Side-chain swaps in a minibinder against a Dysgonomonas DUF1573 protein

The target is a DUF1573 domain-containing protein from Dysgonomonas.

Target sequence: MKKYYFLFLVLGFISINLYSQTASSTLSFEERTHDFGKIEEKDGRVSHTFNFKNTGSQPVVINNIVTGCGCVSNEYSKEPIQPGATGKIVISYNPAYRPGNFSREITIFSNNGDYVNWVTIKGEVIPFEHPVEEDYPYAFGDGLYLSLKTLAFGRIPVGATNEIELRYANDTNKPMTLKFVIDGNYPNISFINPALLKSKERGKVIVRYTMPESNNKEISVNIYPVVNGKKLQQPLTLKVTGSK

Starting binder sequence: MEELIRELEEYVALGGRATRLERNRAVAALNELRFYIDESPEAEAAYERAMSYLVRGDPEAVEAFLRIIR

The two are predicted to dock like this:
């Protein structure tokens, strides 16, 4: 007799949990998922209103909405929603710096956690190409922009080669030749000059420094861009603190 | 060095209001600060963390790095 009561209690507990998971709310939403479709990053925030009705017999008070991301903001009906009455939740999404597909679940807590509801927003953020000045902070002249004005390698382990990515942009409507010229002989510095840059082309050069032996003397080397055969006045500076 | 530190402090103070240009200038300034990192493994680790998070627009690790190198 005691073994059978124990088994029934365990089965009854499991059954109660299953029913509890399926009977979560009296709020009836017209729509629980909103697809913004394709949205442009440059167009800023988008918003959608989720309308609902209280189909239960008790007033509903929304206490809290959890979005899980600072990119999602919310506003909701603050007054108790009486049985048969309607309410709304406004969800806004900020696409800035978030290109690609998104899907965000918004969790709605009501009556001190007695009721839990979900809505979902989704879509696809289409990125835009930013102006050259935003991505390449340093104008070097003749329409050349660079991502860095200093290549600081810091300390390099003996026997190692360290790399820095230098990004460049041709902000002109014409093809550009681009070479980097070093005054003097520095066999520990290596890079490959880019091929002819198309109009508006953006690209990168990997600049390498090899530390074959211990060296504690700081190194500072000027590297001059040569654009269309013209050596520009502003150098790029390569710096090495030493070995380690 | 103090100029670069001030530039990064100003960037951190902007928080979520920083523009794309301001972030990319901060990346360049942090890159240049690598020249001033001596033989400190703690500073090197903090630098790598700061750079990794800064390129994603998150300045908190930059603040921690600045406290180490001051």
């Amino acid at each position: 007799m005691k073994k059978y009561y124990f088994l029934f209690l365990v089965l009854g507990f499991i059954s109660i949990n299953l029913y509890s998971q399926t009977a979560s709310s009296t709020l009836s939403f017209e729509e629980r998922t909103h697809d913004f479709g394709k949205i442009e990053e440059k167009d800023g925030r988008v918003s959608h209103t989720f309308n609902f009705k209280n189909t239960g017999s008790q007033p509903v008070v929304i206490n809290n909405i959890v979005t899980g991301c600072g990119c999602v903001s919310n506003e909701y009906s603050k007054e108790p929603i009486q049985p048969g009455a309607t309410g709304k939740i406004v969800i806004s999404y900020n696409p800035a710096y978030r290109p690609g597909n998104f899907s965000r679940e918004i969790t709605i807590f009501s009556n001190n956690g007695d009721y839990v509801n979900w809505v979902t927003i989704k879509g696809e953020v289409i990125p835009f190409e930013h102006p050259v000045e935003e991505d390449y902070p340093y104008a070097f002249g003749d329409g050349l922009y660079l991502s860095l004005k200093t290549l600081a390698f810091g300390r390099i382990p003996v026997g190692a080669t360290n790399e820095i990515e230098l990004r460049y942009a041709n902000d002109t409507n014409k093809p550009m030749t681009l070479k980097f010229v070093i005054d003097g002989n520095y066999p520990n510095i290596s890079f490959i000059n880019p091929a002819l840059l198309k109009s508006k082309e953006r690209g990168k050069v990997i600049v390498r420094y090899t530390m074959p032996e211990s060296n504690n003397k700081e190194i500072s080397v000027n590297i001059y861009p040569v654009v269309n055969g013209k050596k520009l006045q502003q150098p790029l500076t390569l710096k090495v603190t030493g070995s380690k | 060095m103090e100029e670069l530190i001030r530039e990064l402090e100003e960037y951190v103070a902007l928080g979520g209001r920083a523009t794309r240009l301001e972030r990319n200038r901060a990346v360049a300034a942090l890159n240049e600060l690598r020249f001033y990192i001596d033989e400190s493994p703690e500073a090197e680790a903090a630098y790598e963390r700061a750079m990794s998070y800064l390129v994603r627009g998150d300045p908190e690790a930059v603040e921690a790095f600045l406290r180490i190198i001051r």

All structures here are modelled, and each effect on binding is a prediction drawn from the modelled interface rather than a measurement.

The first variant makes the swaps G57H, E60D and A64R in the starting binder, and predicted affinity is much lower. The model can no longer place the binder reliably. None of these positions, in helices 3 and 4, had a steady contact to lose, so the contacts do not explain the result.

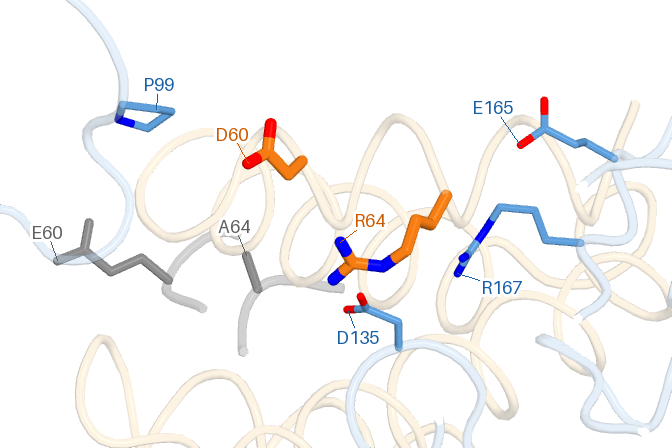
E60D and A64R overlaid on the earlier pose near target Asp135 and Arg167, with old side chains gray, new ones orange and target residues blue. These views use one predicted model apiece and draw its polar contacts as dashes; the text follows the consensus of the predictions, so the two can differ.

A18R, E32T and I37L, also made in the starting design, give a large predicted loss and no dependable pose. Binder Glu32, in helix 2, had hydrogen-bonded to target Thr150, and a shorter threonine may not reach it. The other two positions had little or no contact.

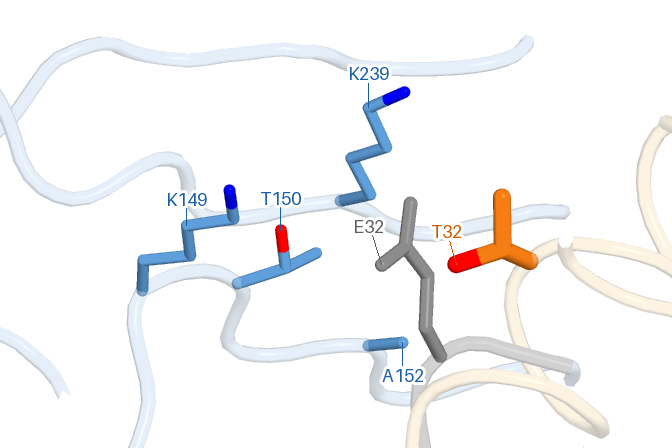
E32T beside target Lys149, Thr150 and Ala152.

With L21W, R34L and D38Q, the binder is predicted to bind more weakly. Its Trp21 keeps the leucine's contact with target Pro137 and adds Glu133. Binder position 34 shifts from target Phe153 to Ala152 and Gly154, while position 38 loses a faint contact with target Arg155. Removing an acid near that arginine may cost something, but the swaps cannot be separated.

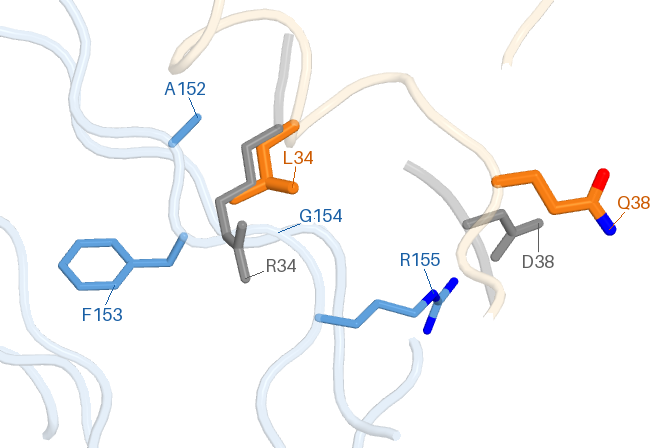
R34L and D38Q along target Ala152 to Arg155.

The variant with R20Y, R34D and F35Y is a far poorer predicted binder. It has no settled pose, and all three swaps alter contacts made by helix 2. Binder Arg20 had a salt bridge to target Asp135, which tyrosine cannot form. Binder Arg34 lay against target Phe153, and binder Phe35 against target Glu218 and Lys239 to Thr241.

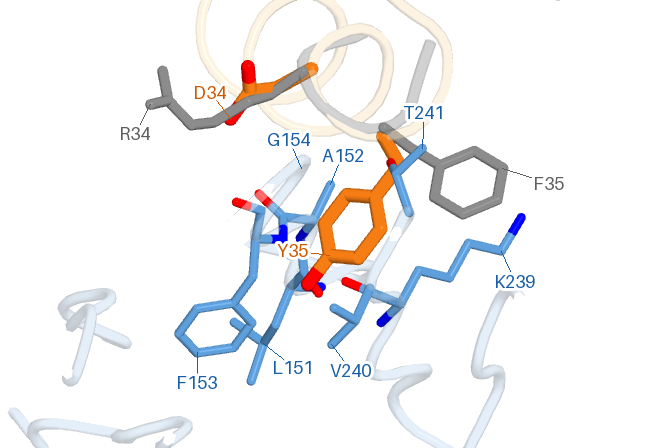
F35Y and R34D overlaid on the earlier pose near target Phe153, Lys239 and Thr241.

Next come N31F, G57H and A64R, and predicted affinity is higher. Binder Asn31 touched only target Leu148, whereas Phe31 also reaches Leu151, Ala152 and Ile164, a nonpolar patch that suits an aromatic ring. Binder Arg64 forms a salt bridge with target Asp135 and a hydrogen bond to its backbone, while His57 makes no steady contact. G57H and A64R also appeared in the first variant, so either Phe31 helps here, Asp60 hurt there, or both. This becomes the best design so far, and all three swaps carry forward.

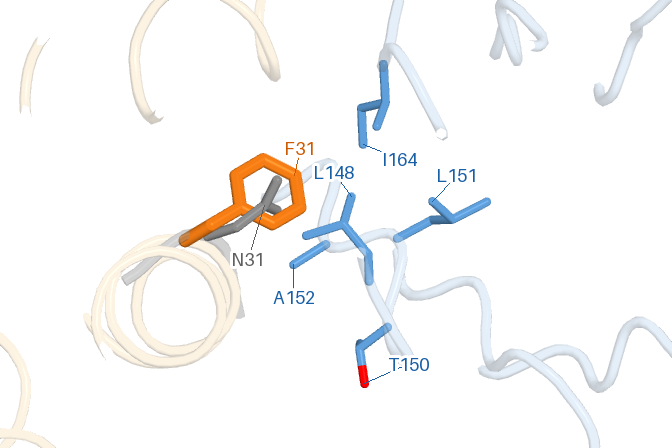
N31F among target Leu148, Leu151, Ala152 and Ile164.

On that background, R20M, R64P and I68L bring a steep predicted loss. The binder's placement becomes uncertain. Both of its arginines paired with target Asp135 are gone, and proline probably distorts helix 4, where Ile68 had rested against target Leu148.

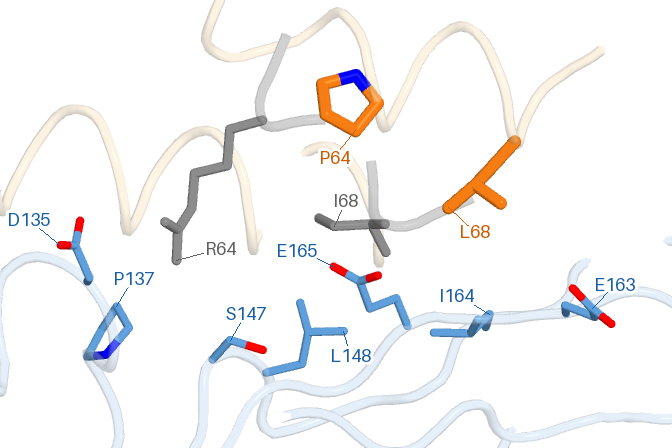
I68L and R64P overlaid on the earlier pose near target Asp135, Leu148 and Glu165.

F31N, E32D and R34E leave the binder predicted to bind far more weakly. No convincing pose remains. The binder gives up the ring that covered the nonpolar patch, shortens the acid that reached target Thr150, and reverses the charge of the residue hydrogen-bonded to the backbone of target Ala152. Any of these could contribute.

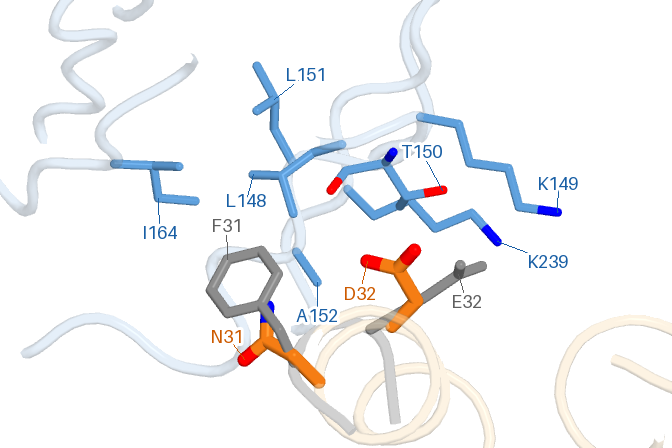
F31N and E32D overlaid on the earlier pose near target Leu148, Thr150 and Ile164.

For F35L, V62Y and I69L, predicted affinity is much higher. Binder Leu35 sits against target Ala152 and Lys239, dropping the phenylalanine's contacts with Glu218, Val240 and Thr241. Binder Tyr62 has no steady contact, and Leu69 only grazes target Asn162 to Ile164. Binder Phe31 also loses touch with target Leu148 and Leu151. The smaller leucine may let helix 2 seat more comfortably, but the contacts do not readily explain so large a gain, and no swap is isolated. All three carry forward in what is now the best design so far.

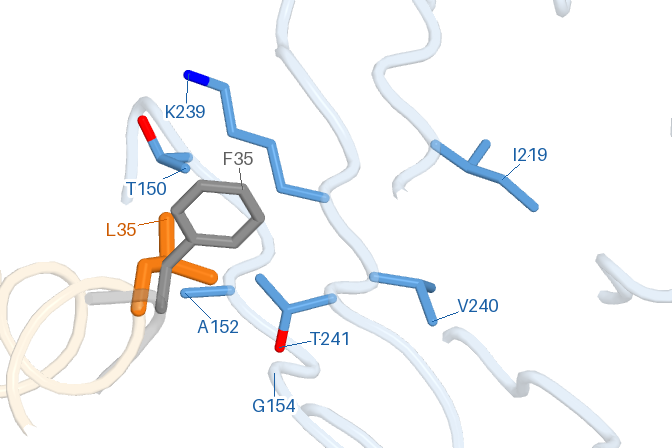
F35L near target Ala152, Lys239 and Thr241.

Adding E32M, L35V and I68V produces a large predicted loss. Binder Met32 lies against target Lys149 and Thr150 but lacks the glutamate's hydrogen bond. Binder Val68 keeps its backbone hydrogen bond to target Glu165 yet no longer reaches Leu148. Binder Val35 has the same neighbours as leucine, though it may fill the space less well.

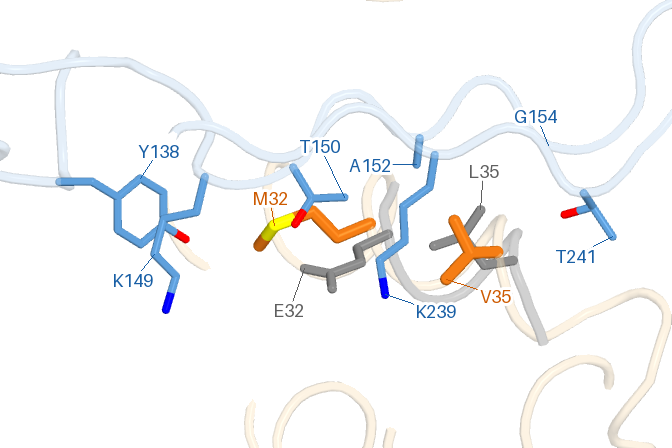
L35V and E32M near target Lys149, Thr150, Ala152 and Lys239.

R20N, L35V and R70Q together make a much poorer predicted binder. Its Asn20 hydrogen-bonds to target Glu134 but loses the Asp135 salt bridge and the Tyr97 contact. At the binder's C-terminus, Gln70 trades a backbone hydrogen bond with target Glu163 for a hydrogen bond to Glu165. Neutral amides may be weak substitutes for arginine beside these acids. Binder Val35, which favors a helix less than leucine does, is also suspect, since it is shared with the previous variant.

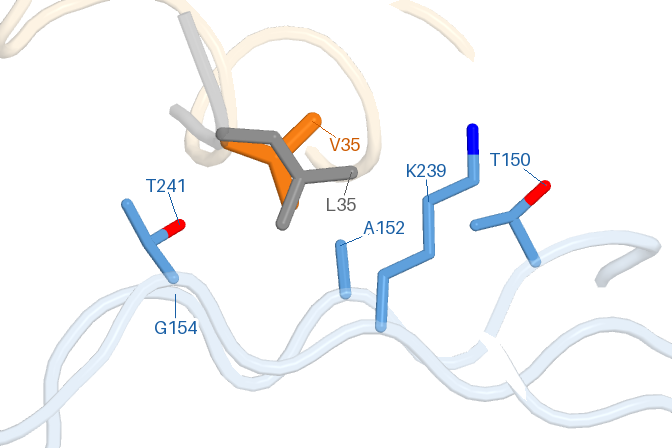
L35V between target Ala152 and Lys239.

The combination L21E, A28L and L69I is predicted to bind much more weakly. Binder Glu21 loses the leucine's contacts with target Glu133 and Pro137, plausibly because an acid suits neither a like charge nor a nonpolar ring. Binder Leu28 still meets target Tyr138, and Ile69 remains peripheral. Binder Arg25 loses its packing against target Pro137, and Arg64 its hydrogen bond to the target's Asp135 backbone, so the larger residue at 28 may be nudging the binder away.

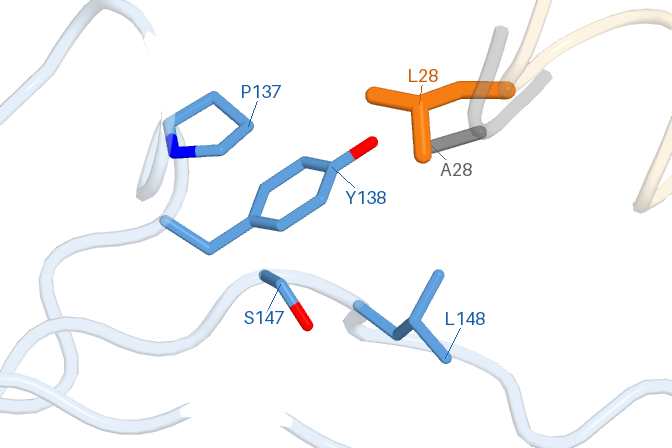
A28L beside target Pro137 and Tyr138.

With L21E, F31Y and R64E, predicted affinity falls sharply. Binder Glu21 again misses target Pro137. Binder Tyr31 adds a contact with target Leu148 and a hydrogen bond to the Ala152 backbone. Binder Glu64 pairs with target Arg167, relieving a like-charge approach, but abandons Asp135. The new contacts apparently do not make up for those lost.

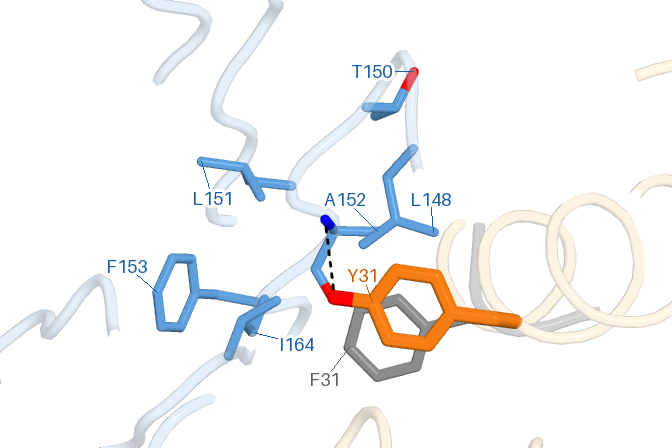
F31Y among target Leu148, Ala152 and Ile164.

A large predicted loss follows N24F, R25L and L35E. The model finds no trustworthy arrangement. Binder Asn24 had hydrogen-bonded to target Asp135 and the Glu134 backbone, and binder Arg25 to the target's Pro137 backbone. Nonpolar side chains cannot supply these bonds. Binder Glu35 also puts a charge where leucine met target Ala152.

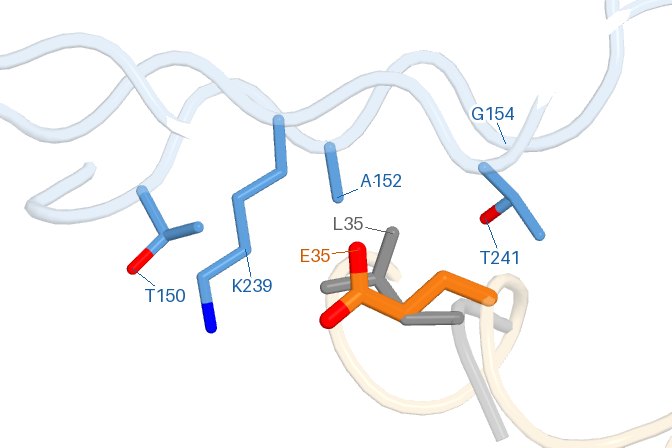
L35E near target Ala152 and Lys239.

The variant carrying E32F, I68K and R70Q is a far weaker predicted binder. Its pose is unresolved. Phenylalanine cannot keep the hydrogen bond to target Thr150, lysine brings a charge to the contact with target Leu148, and glutamine removes a positive charge beside target Glu163.

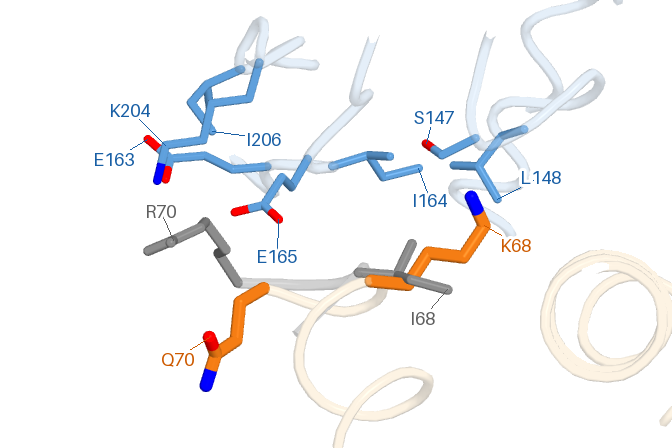
R70Q and I68K overlaid on the earlier pose near target Leu148, Glu163 and Glu165.

L35D, I68V and R70K lower predicted affinity greatly. The binder again has no reliable placement. Although target Lys239 is nearby, neither acid tried at binder position 35 has come with a gain, suggesting that the site prefers nonpolar contact. Valine again shortens the binder side chain facing target Leu148, while lysine preserves the charge at binder position 70.

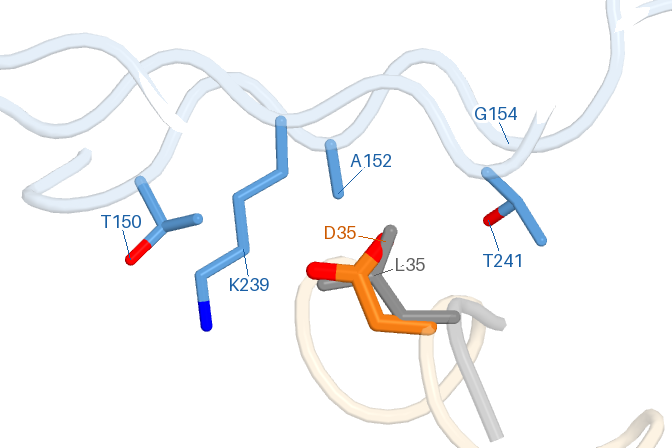
L35D near target Ala152, Lys239 and Thr241.

F31Y, R64K and I68E give a heavy predicted loss. The model cannot settle on a pose. Binder Lys64 stays positive but lacks the forked guanidinium that may help arginine engage both the side chain and backbone of target Asp135. Binder Glu68 would set an acid near target Leu148 and Glu165. The part played by binder Tyr31 is unclear.

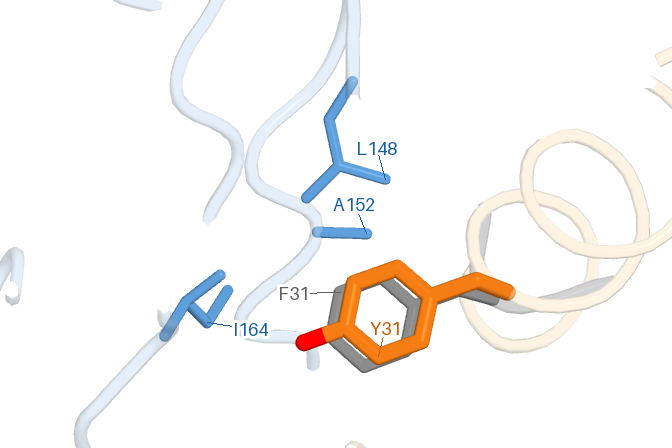
F31Y near target Leu148, Ala152 and Ile164.

The best design overall carries N31F, F35L, G57H, V62Y, A64R and I69L. It is predicted to bind far more tightly than the start, with a confidently modelled interface.

Final binder sequence: MEELIRELEEYVALGGRATRLERNRAVAALFELRLYIDESPEAEAAYERAMSYLVRHDPEAYERFLRILR

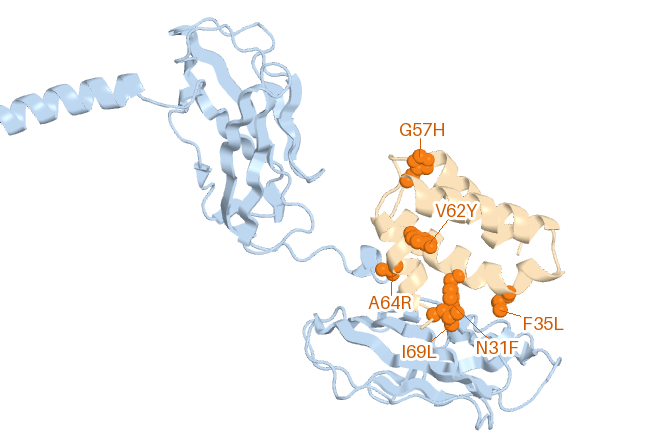
The final complex, with the target pale blue, the binder pale orange and side chains that differ from the start as orange spheres.

The predictions favor an interface carried by the binder's helix 2, helix 4 and C-terminus, though every preference is inferred from swaps made in groups. Around target Glu134 and Asp135, they favor arginines at binder positions 20 and 64 and a hydrogen-bonding Asn24. Target Pro137 and Tyr138 are met by the binder's nonpolar Leu21, small Ala28 and Arg25, whose side chain can both pack and donate hydrogen bonds.

Along target Thr150 to Arg155, the favored binder has a phenylalanine at 31 reaching Ala152 and Ile164, a glutamate at 32 for Thr150, an arginine at 34 for the Ala152 backbone, a leucine at 35 between Ala152 and Lys239, and an aspartate at 38 for Arg155. Binder Ile68 covers target Leu148, and the backbones of binder residues 68 and 70 pair with target Glu165 and Glu163.

The predictions argue against acids at binder positions 21, 35 and 64, valine at 35, charged or shorter side chains at 68, proline in helix 4, and giving up the hydrogen bond to target Thr150 or the salt bridges to target Asp135.